Designing a nanobody against a Moraxella plasmid stabilisation system protein

Our target is a plasmid stabilisation system protein from Moraxella, with this sequence: MPQLKLSQNAVANLAELDLSAAALDKLSKAFDLVCVFPNAGQLSERAKEQGENMREKSVRVGKRGYSFLYYHNQNHDEIVVLAVKASRQNIFNILD

Our starting binder is this nanobody, numbered sequentially along the chain: EVQLVESGGGLVQAGGSLRLSCVASGITLRESPNAWYRQPPGNERDWVATIYEDKTNYADSVKGRFTVSRDNAKNTLYLQMNSLEPEDTATYYCWDFNNRIWGQGTLVTVSS

In silico complex, binder last:
Amino acid sequence: MPQLKLSQNAVANLAELDLSAAALDKLSKAFDLVCVFPNAGQLSERAKEQGENMREKSVRVGKRGYSFLYYHNQNHDEIVVLAVKASRQNIFNILD
Amino acid sequence: EVQLVESGGGLVQAGGSLRLSCVASGITLRESPNAWYRQPPGNERDWVATIYEDKTNYADSVKGRFTVSRDNAKNTLYLQMNSLEPEDTATYYCWDFNNRIWGQGTLVTVSS
């Protein structure tokens, strides 16, 4: 089972989203889910820019929605979460 | 063993001040965003403040009254709470984003 890695960008996104405790818990469970089922997310429009197998998974918390961008690094058996956004955002915030 | 331990809660009169501490062991706080959350009696746990590197963010209800800070040498997160109101009564928790763990909480009661 792949190991979960949160990139520095994904952690910064999580901090800036003002997430409730319920949202944190559901996102954490969704991260665990994609470790069990790496293909659970849909292929991202950004797959050409960031490499193949880049996927997006959506999560609902009550009436709010979030999504995260991840890929399966098969060489190191890792799931790497690259970014997190609220569903109303059109694009992910990528920090320098 | 990874652990966050909050302290500094207590009973205080409205208008008063408290400083909360969250001491981390088994992890290094400076490498992660850290946050304070609070759970008022009978309510959900809500976000209060976040510190990441030198950047801080606050919930609107506490802006100007609360200050989050971190002492990296002591591996400790702080929340300075000024001008306390009865609505600030809650159990306060610290959170570490990298390790996805909560502390056990410290109770703050603000009386009229």

The structures here are computed models, so every effect on binding is a prediction, not a measurement.

1. We begin with R100K, in the binder's CDR3, and it comes out behind in the prediction. In the parent, R100 hydrogen bonds to target S28 and forms a salt bridge with target D32, both on a helix. With lysine, the model cannot place the binder reliably. The charge is the same, so the reach and broad hydrogen-bonding head of arginine probably matter. We keep the parent.

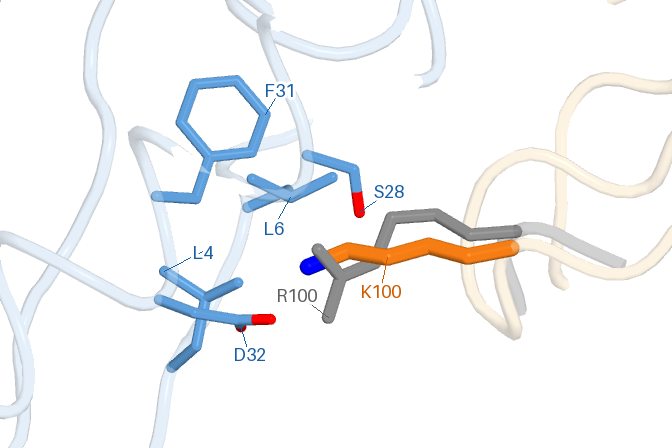
R100K beside target S28 and D32, with the old side chain gray, the new one orange and target residues blue. Here and below, any dashes link polar atoms that lie close in one sampled model; the text counts only contacts that most of the models share.

2. At the same position, R100P also comes out behind. Proline has no charge to offer target D32 and no side-chain donor for S28, and it constrains the loop's backbone. The binder's placement is again uncertain, and arginine stays.

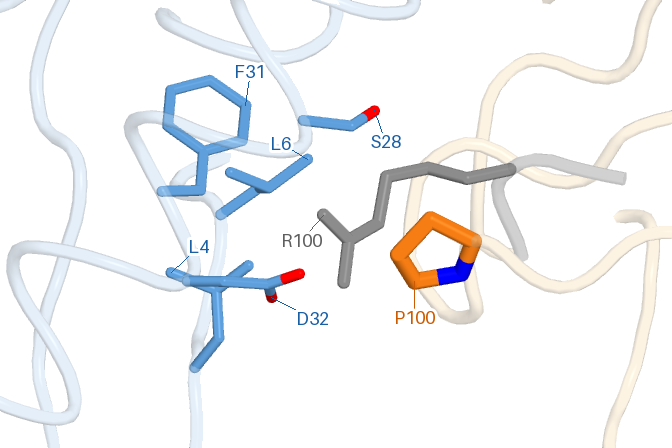
R100P with target S28, F31 and D32.

3. Now we move to CDR2 with Y52H, and this candidate comes out ahead in the prediction. The tyrosine only grazes target Q8, whereas histidine rests against target A12, one helical turn along. Alanine leaves the helix surface exposed, and a smaller ring may settle there more easily. This becomes the parent.

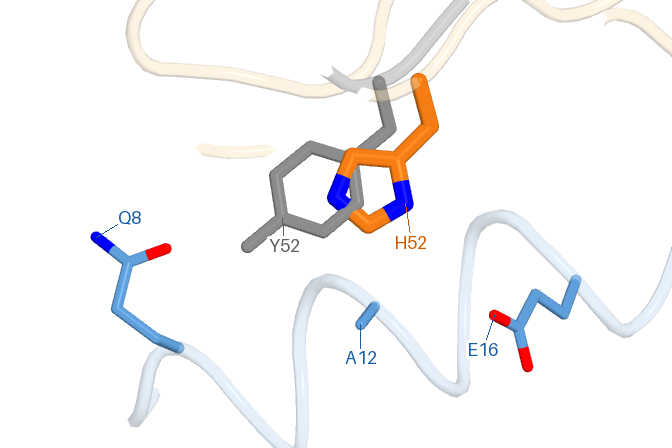
Y52H with target Q8, A12 and E16.

4. With R100G, the prediction puts the candidate far behind. In this parent, the arginine lies against target L6 and hydrogen bonds to S28. Glycine removes the side chain and probably loosens the loop, leaving no dependable model of the complex. We discard it.

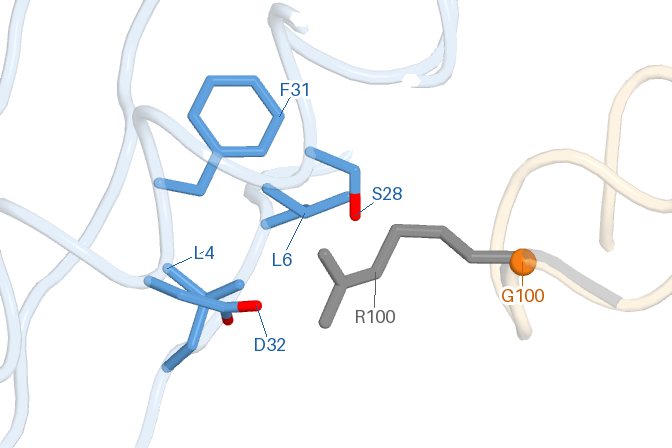
R100G laid onto the parent's pose, near target L6, S28 and D32.

5. N98Y, also in CDR3, comes out about level with the parent. Asparagine touches target V11, while tyrosine lies along target L4, K5 and L6 and hydrogen bonds to the L6 backbone. Elsewhere, binder P33 meets L6, and binder H52 gains hydrogen bonds to the L6 backbone and to Q8. These new contacts bring no predicted gain, perhaps because they come with a rearranged interface. We keep N98.

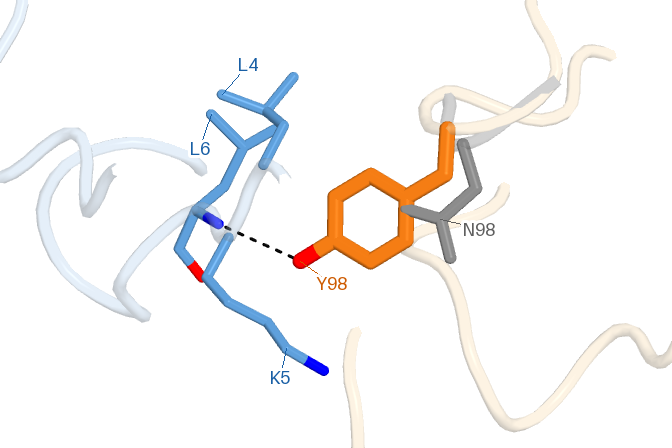
N98Y with target L4, K5 and L6, the old binder laid onto the new pose.

6. In CDR1, E31T leaves the prediction essentially unchanged. The glutamate merely brushes target Q8, and threonine makes no lasting contact. This side chain seems to contribute little, and the parent stands.

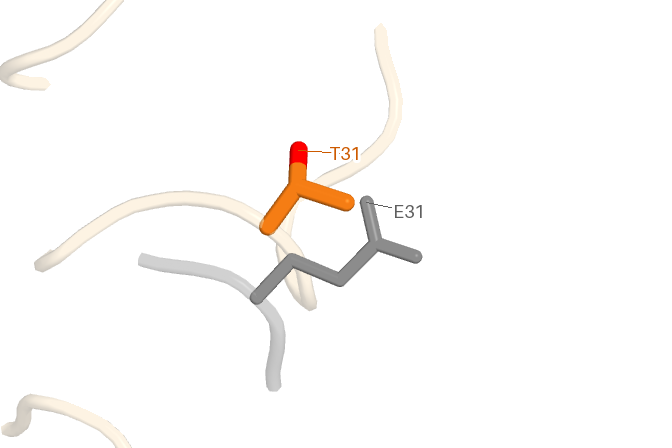
E31T, with no target residue close enough to be drawn.

7. Further along CDR1, P33L comes out far behind. Proline sits against V11 and A15 on the target helix, and with leucine the model finds no convincing arrangement. Both residues are nonpolar, so the likely trouble is that leucine is too large for this spot. Proline stays.

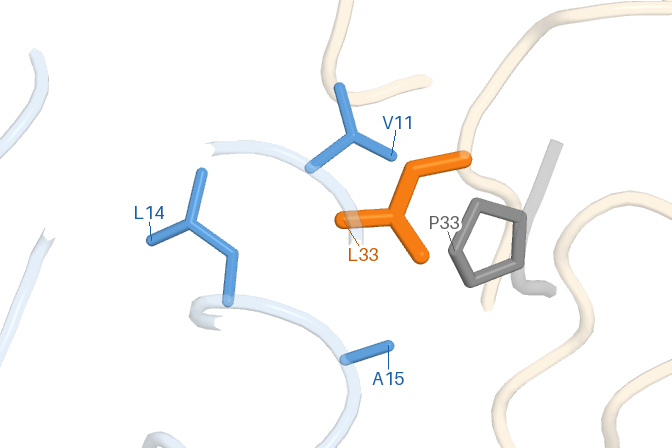
P33L facing target V11, L14 and A15.

8. This candidate pairs F97I with N98F in CDR3, and it falls far behind in the prediction. In the parent, F97 nestles against target L14, A15 and L24, while N98 touches V11. The pair leaves the binding position unresolved. Losing the flat ring at 97 is a plausible cause, but we cannot separate the two changes, and we keep neither.

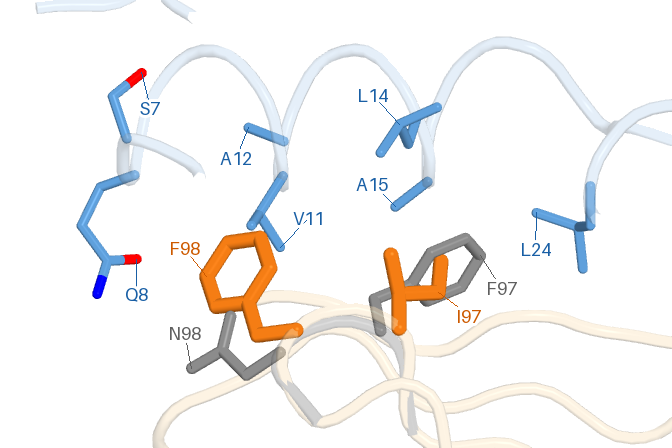
F97I and N98F laid onto the parent's pose, near target V11, L14, A15 and L24.

9. Combining E31T with F97V also lands far behind, with no trustworthy pose. E31 has only a glancing contact with target Q8, and E31T alone makes little difference to this parent. That points to F97V: valine is probably too short to cover target L14, A15 and L24. The parent remains.

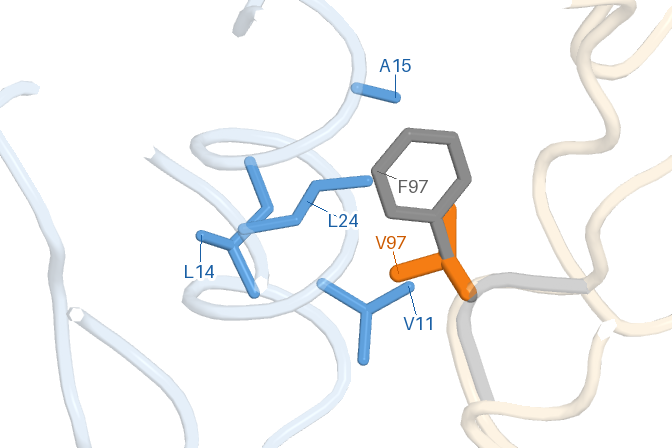
F97V laid onto the parent's pose, with target L14, A15 and L24.

10. What about F97W? It comes out roughly even. Tryptophan keeps the contacts with target L14 and L24, gives up A15 and reaches L19 and F31, while binder W102 loses touch with target A21. The hydrophobic patch appears to accept a larger aromatic ring, with gains and losses cancelling. We stay with phenylalanine.

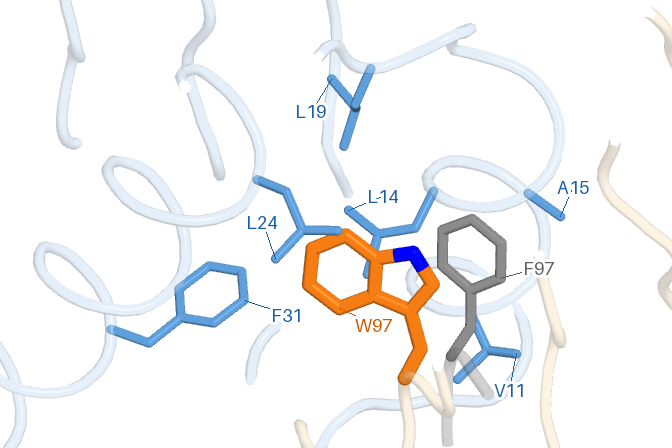
F97W among target L14, L19, L24 and F31.

11. Next come E31M and N57L together, and the prediction leaves them far behind. Binder E31 skims target Q8, and N57, in CDR2, hydrogen bonds to D18 in a target loop. The candidate has no reliable placement. Leucine cannot make that bond and would put a greasy group beside a charge, although methionine may share the blame. Both changes are dropped.

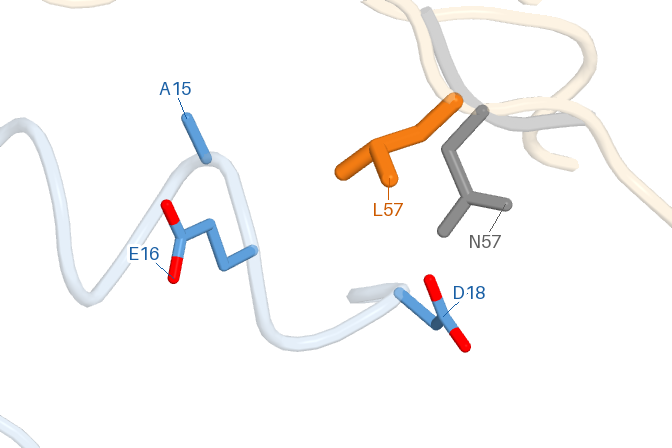
N57L with target A15, E16 and D18.

12. Back in CDR3, N98K comes out ahead. Asparagine rests against target V11, while lysine only lightly touches V11 and L6, so the contacts do not explain the predicted gain. We carry K98 forward alongside H52.

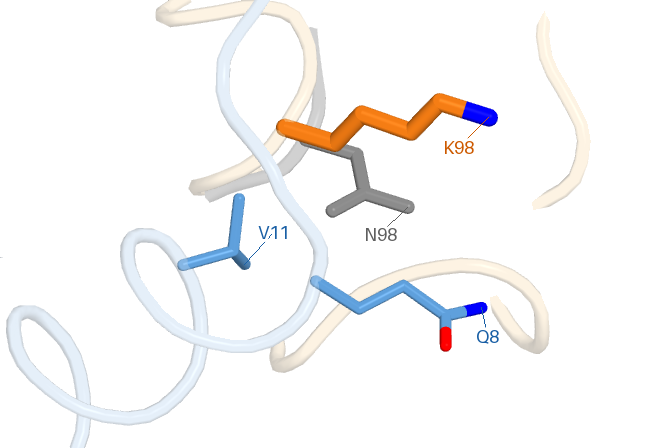
N98K near target Q8 and V11.

13. On this new parent, R100T comes out behind in the prediction. Arginine leans on target L6, hydrogen bonds to both the side chain and backbone of S28, and pairs with D32. Threonine trades all that for contact with target F31. Binder W102 gains a hydrogen bond to target D25, but binder Y37 and W47 lose target S20 and D18, respectively. A short, neutral side chain apparently cannot replace the polar network, so we retain R100.

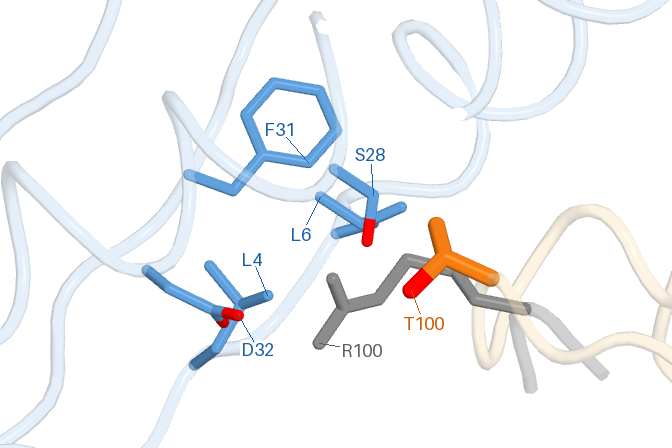
R100T with target L6, S28, F31 and D32.

14. Put F97M together with R100T, and the candidate comes out far behind. It gives up both the ring against target L14, A15 and L24 and the arginine's bonds to S28 and D32, and the model no longer settles on a complex. R100T alone costs less, which suggests that flexible methionine is a poor substitute for the ring, at least in this pairing. We keep the parent.

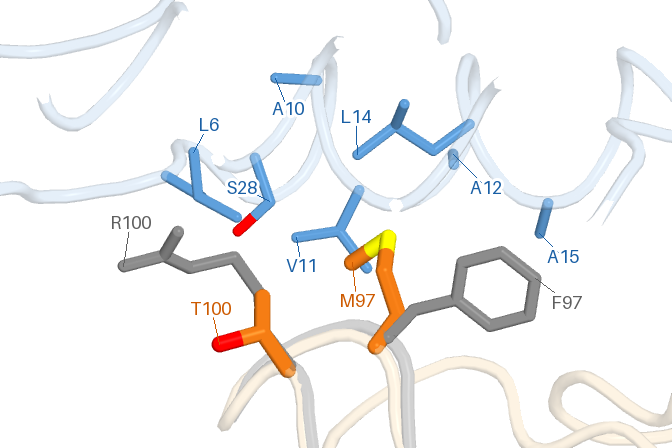
F97M and R100T laid onto the parent's pose, near target L14, A15 and S28.

15. P33I with F97A likewise ends far behind in the prediction, its placement uncertain. In the parent, P33 covers target V11 and A15, and F97 covers L14, A15 and L24. Isoleucine may crowd the helix while alanine leaves a hollow beside it. Either could be responsible, and neither goes forward.

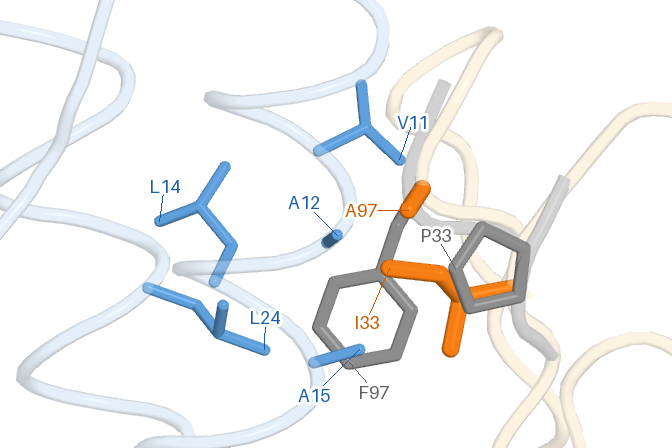
P33I and F97A laid onto the parent's pose, with target V11, L14, A15 and L24.

16. In CDR2, N57R comes out ahead in the prediction. The asparagine's hydrogen bond to target D18 becomes a salt bridge. Arginine also lies against target E16 and hydrogen bonds to the backbone of A15. A long, positive side chain seems well suited to this acidic spot, where the helix ends and backbone oxygens are available. This is our new parent.

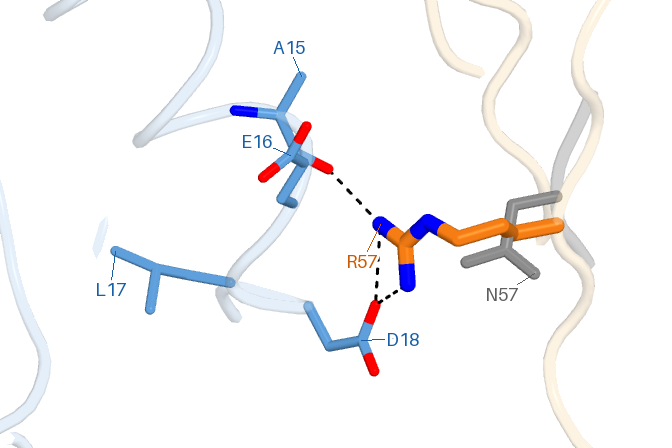
N57R with target A15, E16, L17 and D18.

17. Two CDR1 changes, P33A and N34Q, together come out ahead. Alanine only grazes target V11 and A15, where proline sits snugly, and neither residue at 34 holds a contact. Around them, binder T50 and H52 gain contact with target A15, and R57 adds a hydrogen bond to the target L17 backbone. Meanwhile, binder R45 loses a backbone hydrogen bond with target A21, W47 leaves target D18, and R100 leaves target L6. A smaller residue at 33 may let CDR2 settle closer, but we cannot credit either change alone. Both are carried forward.

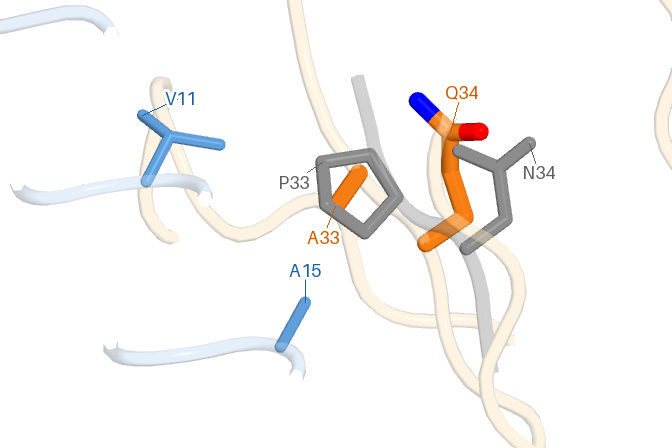
P33A and N34Q with target V11 and A15.

18. From there, A33L comes out far behind. Leucine presses against target V11, L14 and A15, where alanine makes only light contact, and binder H52 gains V11. But CDR3 loses ground: F97 parts from target A15, K98 from V11, and R100 from L4. The added bulk seems to displace its neighbours, consistent with P33L earlier. We keep alanine.

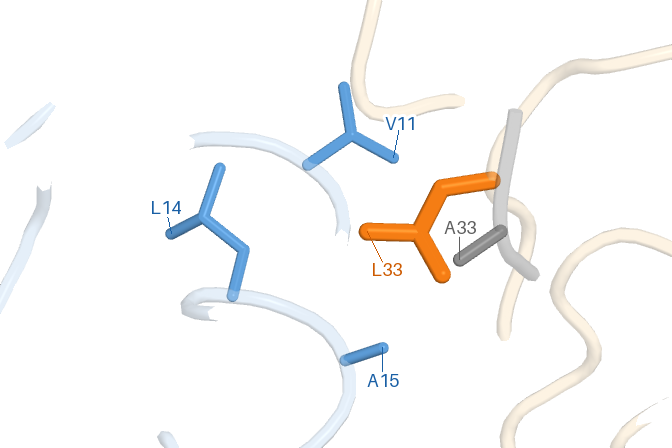
A33L against target V11, L14 and A15.

The best design overall is candidate 17, carrying P33A, N34Q, Y52H, N57R and N98K. It comes out far ahead of the start in the prediction, with a confidently modelled interface. Here is its sequence: EVQLVESGGGLVQAGGSLRLSCVASGITLRESAQAWYRQPPGNERDWVATIHEDKTRYADSVKGRFTVSRDNAKNTLYLQMNSLEPEDTATYYCWDFKNRIWGQGTLVTVSS

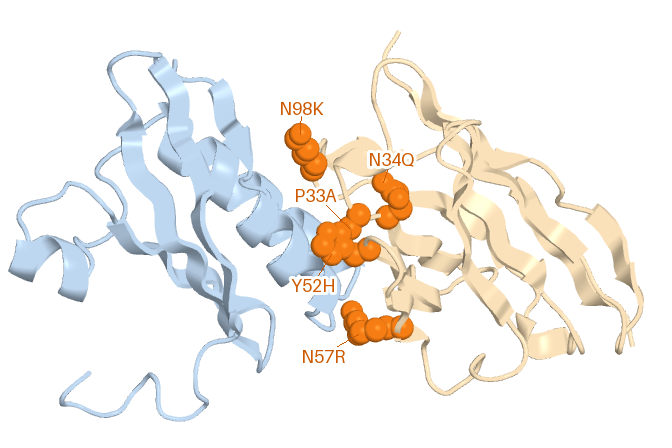
The whole final complex, with the target pale blue, the binder pale orange and the side chains that differ from the start as orange spheres.

So what does this target want? The predictions favor an aromatic ring at binder position 97, phenylalanine or equally tryptophan, against target L14 and L24. Binder Y37, W95 and W102 surround the same hydrophobic area around L24, with Y37 also bonding to the target L19 backbone, though these positions go untested. On either side, the predictions favor arginine: at 100 for target S28 and D32, and at 57 for target D18 and the nearby backbone.

Along the target helix bearing V11, A12 and A15, they favor compact side chains: histidine over tyrosine at binder position 52, and proline or alanine at 33, with alanine tested only alongside Q34. Lysine is preferred at 98, for reasons the contacts leave open. They argue against bulk at 33, against replacing R100, even with lysine, and probably against nonaromatic residues at 97 or a greasy one at 57. Extra contacts at one position offer no predicted advantage when they push its neighbours off the target.